An arginine, with its long reach and flat, positively charged tip, is the most distinctive residue of this site on the putative pterin-4-alpha-carbinolamine dehydratase from Rhodobacterales. It shares a helical surface with a lysine, a glutamate, a glutamine and several leucines and alanines. The binder is a nanobody, numbered sequentially along its chain. All structures and binding effects here are predicted by computation, not measured in a laboratory.

Target: MSDILSDEARHLLLEPLLKNGWALAEGRDALVKTYKFDSFVDAFGWMTRVAMWAEKWDHHPAWRNVYKTVEVELWSHDLGGLCAQDAKLARKMDSLICQSC

Starting nanobody: QVQLQESGGGLVQAGGSLRLSCAASGSTSSILVMGWYRQAPGKEREFVAGILRGGSTRYADSVKGRFTISRDNAKNTVYLQMNSLKPEDTAVYYCAVSRSPFAFYFGDDDEDYDYWGQGTQVTVSS

At the start, the nanobody's CDR2 meets the target's E8 and L12 through L52, while S56 hydrogen bonds to E8. In CDR3, P101, F102, Y105 and F106 cover the target's leucines and their helical neighbours, and D109 and D112 form salt bridges with the target's K88 and R91, respectively. Every mutation below is in the nanobody, and each variant is built on and compared with the working design, meaning the best so far.

The first variant combines L52Y, S56L, F102W and D112E, and predicted affinity falls sharply. No reliable binding pose emerges. The mutations enlarge the residues facing the target's L12 and L13, remove a hydroxyl that bonds to its E8 and lengthen the acid facing its R91. Crowding is plausible, but no single mutation can be blamed.

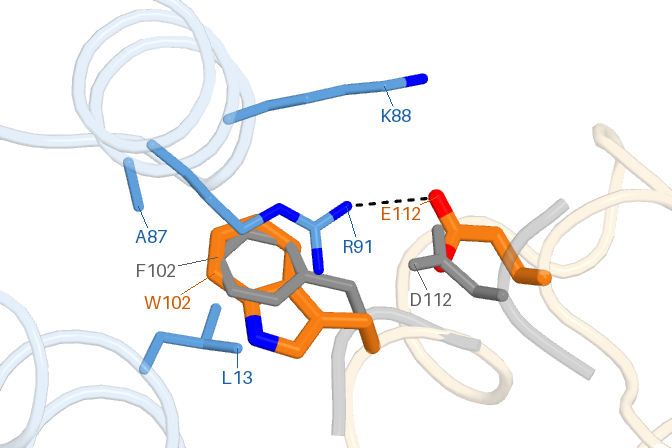
F102W and D112E near the target's L13, A87, K88 and R91, with old side chains gray, new ones orange and target residues blue. The close-ups each come from a single predicted structure, whose polar contacts are dashed; the description keeps to bonds found in a majority of the models.

With S56R, F102S, Y105F and D109Q, computed binding goes far down, and the model cannot place the nanobody with confidence. Serine gives up the ring that lies against the target's L13, A87, K88 and R91, and glutamine lacks the charge that pairs with K88. Either could matter, as could the other mutations.

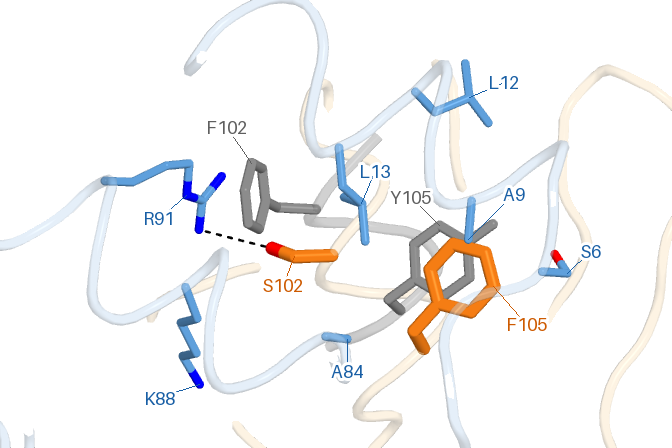
Y105F and F102S with the target's A9, L12, L13, K88 and R91.

L52P alone is expected to reduce affinity greatly. The complex has no dependable pose. Proline cannot reach as far as leucine toward the target's E8 and L12, and its constrained backbone may also distort CDR2.

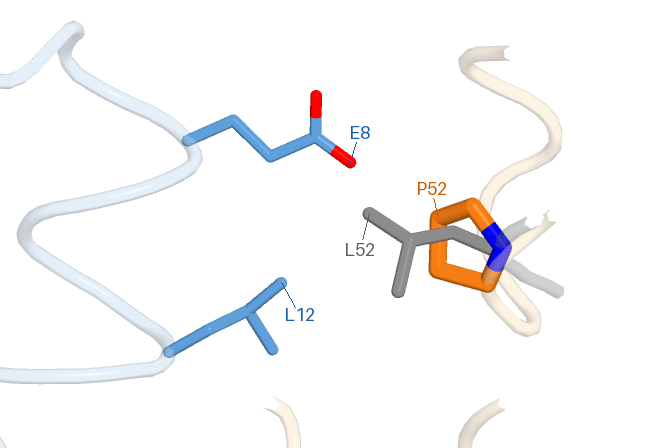
L52P beside the target's E8 and L12.

G54S is predicted to bind better. Glycine makes no lasting contact from this CDR2 position, whereas serine hydrogen bonds to the target's E8. A carboxylate can accept several hydrogen bonds, so a small donor joining the nanobody's S56 probably explains the gain. G54S enters the working design.

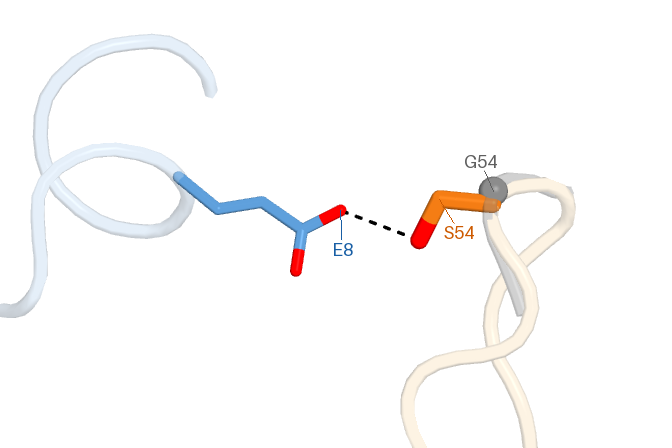
G54S and the target's E8.

S56T with Y113F leaves predicted affinity about the same. Threonine retains a hydroxyl and the hydrogen bond to the target's E8, while CDR3 position 113 has no steady contact with either ring. The extra methyl at 56 seems tolerated, but this variant is not adopted.

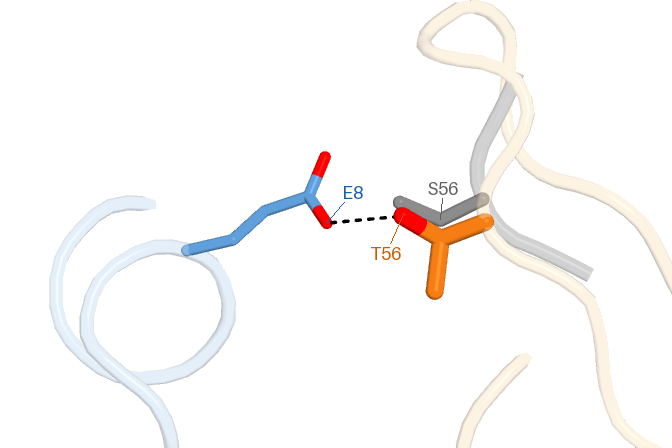
S56T next to the target's E8.

The modelled interaction gets much weaker with L32T and S56Y. No trustworthy pose is found. L32, in CDR1, only grazes the target's L12, though it might support the loops. Tyrosine at 56 carries its hydroxyl much farther out than serine, perhaps too far for the target's E8. The two effects cannot be separated.

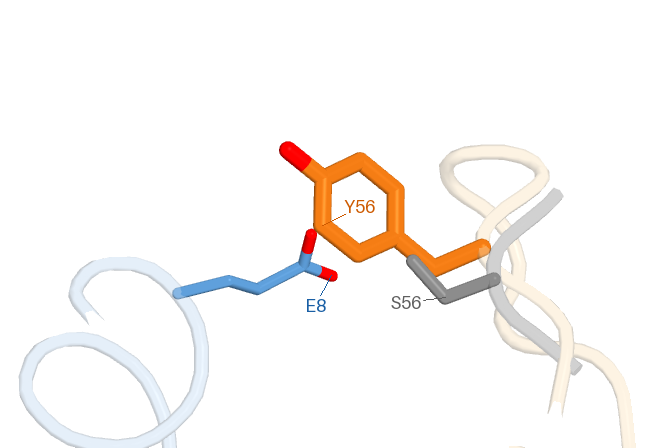
S56Y with the target's E8.

Pairing S56V with D112Q makes predicted affinity drop steeply, with no settled pose. Valine resembles threonine in shape but has no hydroxyl to offer the target's E8, and glutamine cannot form a salt bridge with its R91. Polar anchors at both ends of the site are thus altered together.

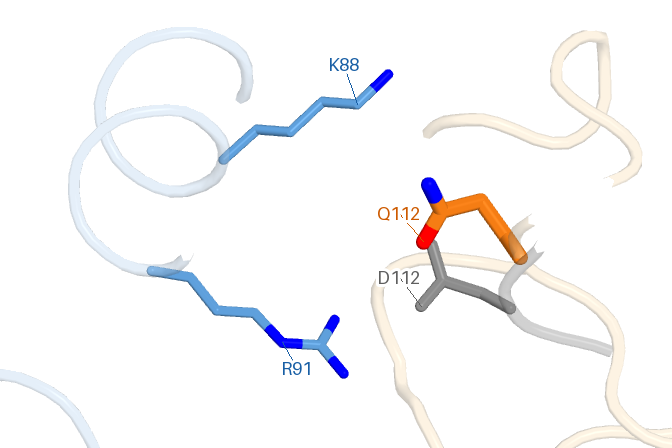
D112Q near the target's K88 and R91.

L52Y on its own is predicted to bind far worse. The model finds no convincing arrangement for the complex. Leucine fits against the target's E8 and L12, and a long, rigid ring may be too much for that space.

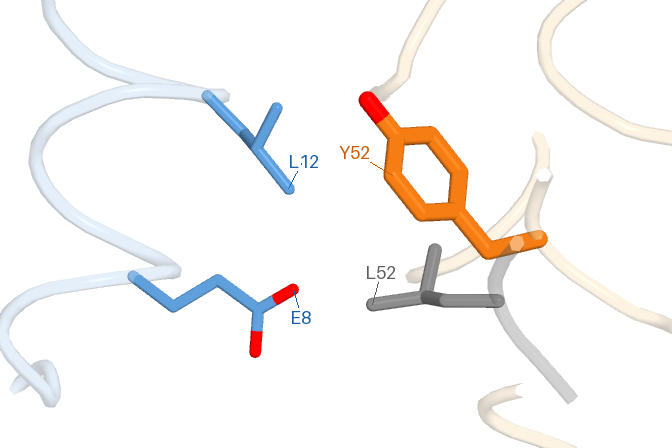
L52Y beside the target's E8 and L12.

F102I sends computed binding far down. Isoleucine still touches the target's K88 and R91 but loses the contacts phenylalanine makes with L13 and A87, and the nanobody's L52 comes away from the target's E8. Hydrophobicity alone is evidently not enough: a short side chain branched near the backbone seems a poor shape here.

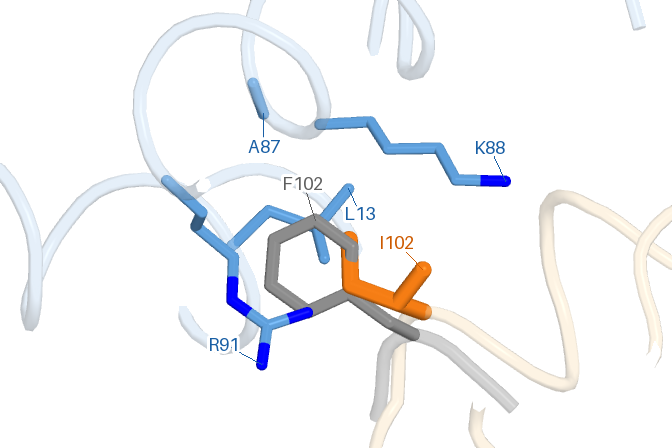
F102I among the target's L13, A87, K88 and R91.

Together, F102Q and F106M are expected to reduce affinity. Glutamine reaches the target's L13, K88 and R91 but misses A87, while methionine keeps the contacts of F106 with A84, Q85 and K88. The nanobody's D112 switches from R91 to K88, its E111 gains a salt bridge with the target's K56, and its L52 loses E8. The interface appears to shift, and the new charge pairs do not make up the loss.

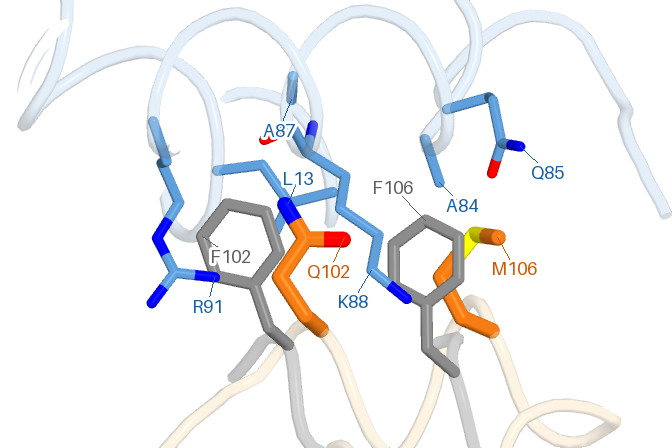
F102Q and F106M with the target's L13, A84, Q85, A87, K88 and R91.

For S100G with Y105K, predicted affinity falls a long way. The pose is too uncertain to read. S100 only brushes the target's R91, but Y105 covers its A9 and L13. Lysine would bring a charge to that nonpolar patch, and glycine could loosen CDR3; either or both may be responsible.

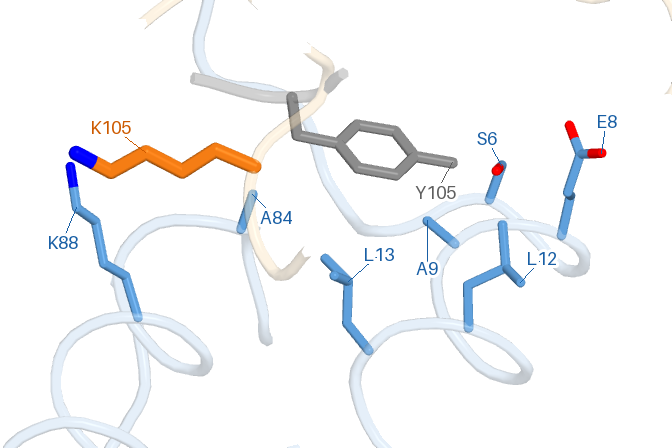
Y105K, laid onto the earlier design's pose, with the target's A9, L12 and L13.

F102Y leaves computed binding essentially unchanged. The ring keeps its contacts with the target's L13, A87, K88 and R91, and tyrosine adds a hydrogen bond to the backbone of A87. That bond may only repay the cost of taking the hydroxyl out of water. The working design keeps F102.

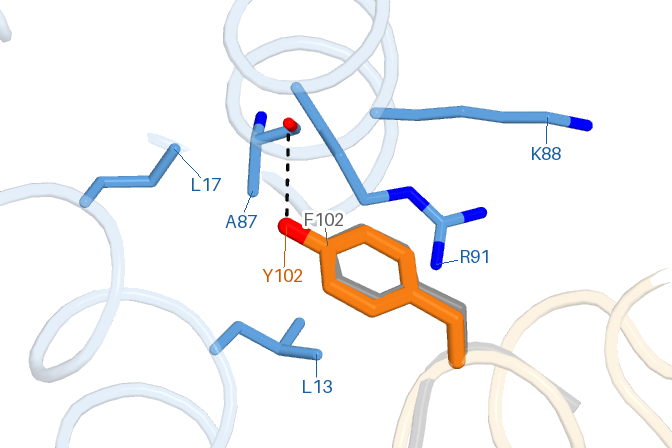
F102Y near the target's L13, L17, A87, K88 and R91.

With R58F, F102D, Y105F and F106S, the modelled interaction gets weaker. Aspartate at 102 touches the target's K88 and forms a salt bridge with R91, but gives up L13 and A87. Serine at 106 only skims A84 and K88, while F105 spreads across E8, A9, L12 and L13. Position 58 loses a faint contact with the target's M1. Again the nanobody's D112 moves from R91 to K88 and its E111 pairs with the target's K56. Lost ring surface at 102 and 106 is a likely cost, though neither is isolated.

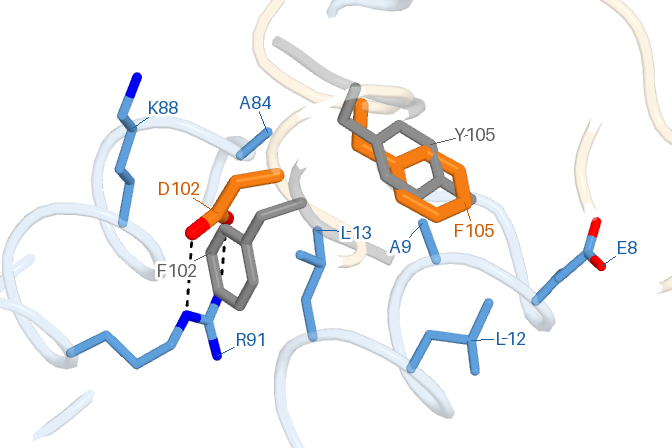
Y105F and F102D with the target's E8, A9, L12, L13, K88 and R91.

Predicted affinity rises with D112E and Y113F. Glutamate keeps the salt bridge to the target's R91, and F113 stays out of steady contact. The longer acid may meet the arginine more comfortably, and Y113F brought no gain alongside S56T, but the contacts are unchanged and neither mutation is tested alone. Both join the working design.

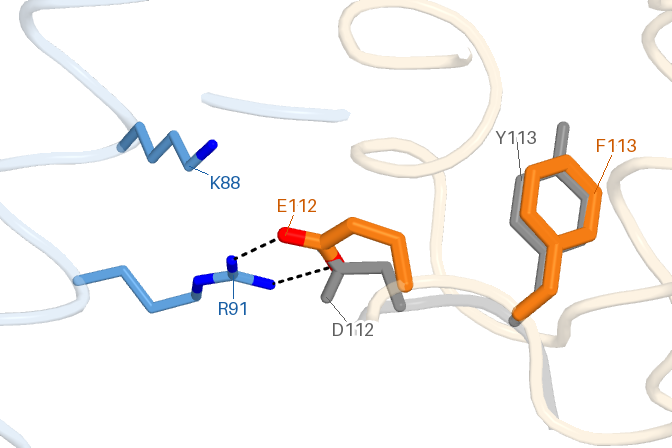
D112E and Y113F with the target's K88 and R91.

L52Y, now on this updated background, is expected to reduce affinity severely. This time there is a pose to inspect: tyrosine touches the target's L12 but not E8, and the nanobody's S54 and S56 both lose their hydrogen bonds to E8. A new bond from its S100 to the target's R91 does not compensate. The ring seems to displace CDR2 from the glutamate.

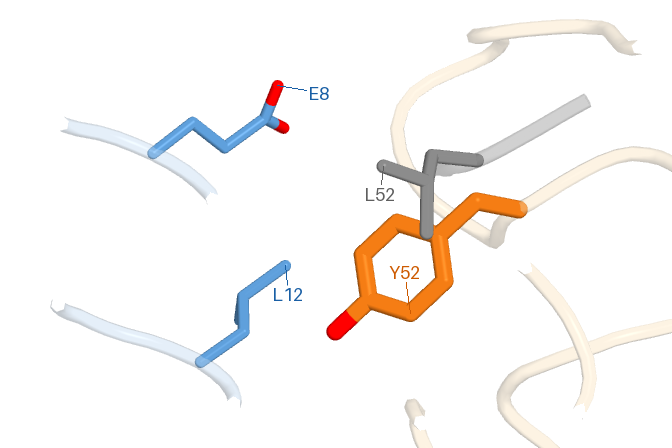
L52Y against the target's E8 and L12.

Computed binding goes up with R58K, R99S, G107P and D110E. None of these positions, 58 in CDR2 and the rest in CDR3, is in steady contact with the target before or after, so contacts do not explain the result. Proline might stiffen the loop, and dropping R99 removes a positive charge from a loop that faces basic residues, but these are guesses. All four are carried forward.

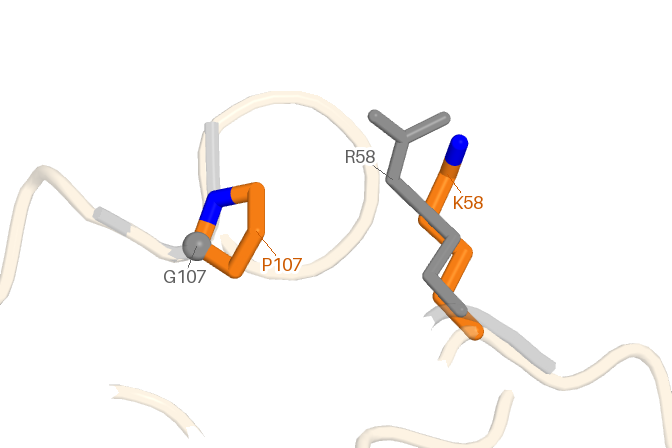
R58K and G107P, with no target residue close enough to be drawn.

The variant carrying L52I and P101L is predicted to bind much worse. Isoleucine loses the target's L12 and scarcely reaches E8, and the hydrogen bond from the nanobody's S56 to E8 disappears. L101 still touches the target's L12 and L13, and Y105 gains a contact with its A84. The visible damage is in CDR2, although removing proline from CDR3 could contribute.

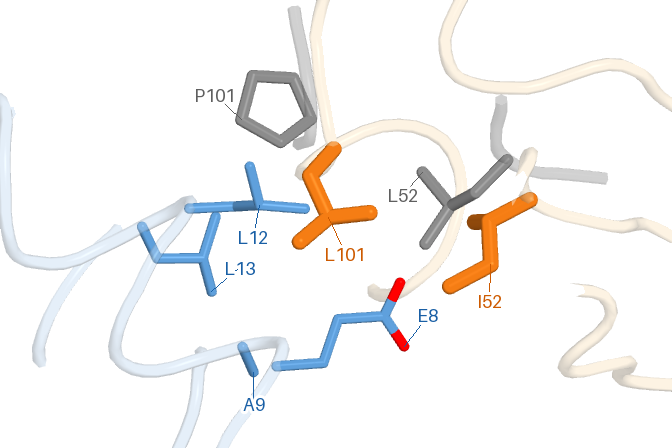
P101L and L52I with the target's E8, A9, L12 and L13.

E112R makes the modelled interaction far weaker. The salt bridge with the target's R91 gives way to a positive charge close to both K88 and R91, so repulsion is the natural explanation. Across the site, the nanobody's L52 also loses contact with the target's E8.

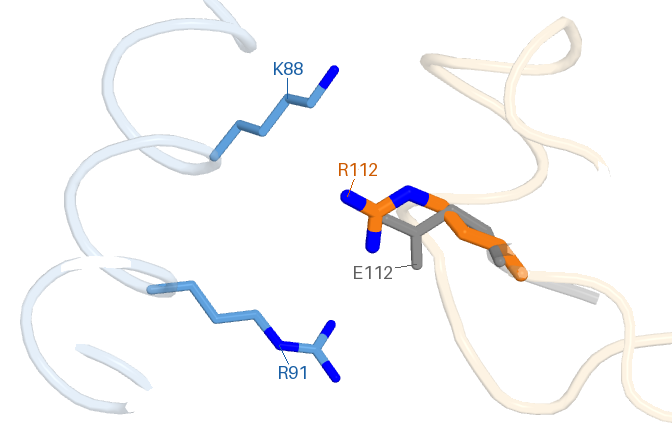
E112R facing the target's K88 and R91.

With S56F, predicted affinity falls. Phenylalanine rests against the target's E8 but cannot hydrogen bond to it, and the nanobody's L52 loses its contact with that glutamate. A nonpolar ring appears to be a poor substitute for a small hydroxyl beside a carboxylate.

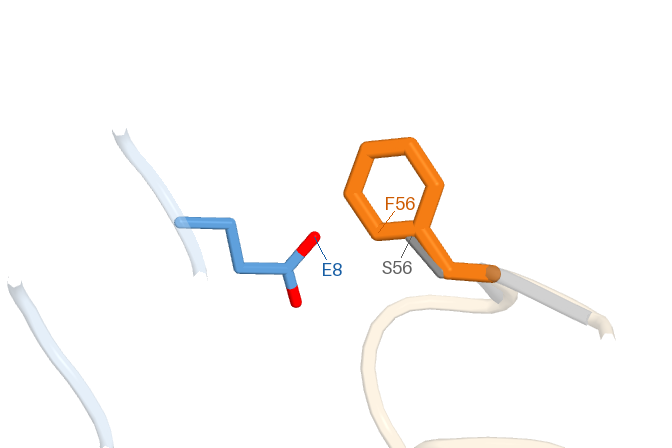
S56F beside the target's E8.

The best design overall carries G54S, R58K, R99S, G107P, D110E, D112E and Y113F. It is predicted to bind far better than the starting nanobody, and its interface is modelled with confidence.

Final nanobody: QVQLQESGGGLVQAGGSLRLSCAASGSTSSILVMGWYRQAPGKEREFVAGILRSGSTKYADSVKGRFTISRDNAKNTVYLQMNSLKPEDTAVYYCAVSSSPFAFYFPDDEEEFDYWGQGTQVTVSS

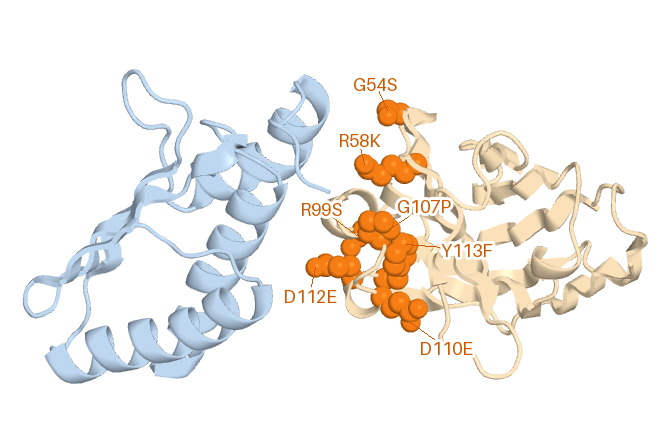
The final complex, with the target pale blue, the nanobody pale orange and side chains that differ from the start as orange spheres.

Around the target's E8, the predictions favor small hydroxyl side chains: serine at nanobody position 54, and serine or apparently threonine at 56. Next to them, leucine at 52 suits the target's E8 and L12. Proline and tyrosine there, or phenylalanine at 56, all lower computed binding.

In the middle of the site, the predictions favor phenylalanine or tyrosine at 102, spanning the target's L13 and A87 and the stems of K88 and R91. Isoleucine is a poor replacement, and an extra hydrogen bond brings no clear gain. P101, Y105 and F106 complete the cover over the target's A9, L12, L13, A84 and Q85. They are worth keeping, though they are only ever changed alongside other mutations.

Opposite the target's K88 and R91, the favored side chains are acids, D109 and E112, and a positive charge at 112 is to be avoided. Loop positions that make no contact can also improve predicted affinity, provided the binder keeps its hydroxyls at the glutamate, its rings over the nonpolar centre and its negative charges at the basic end.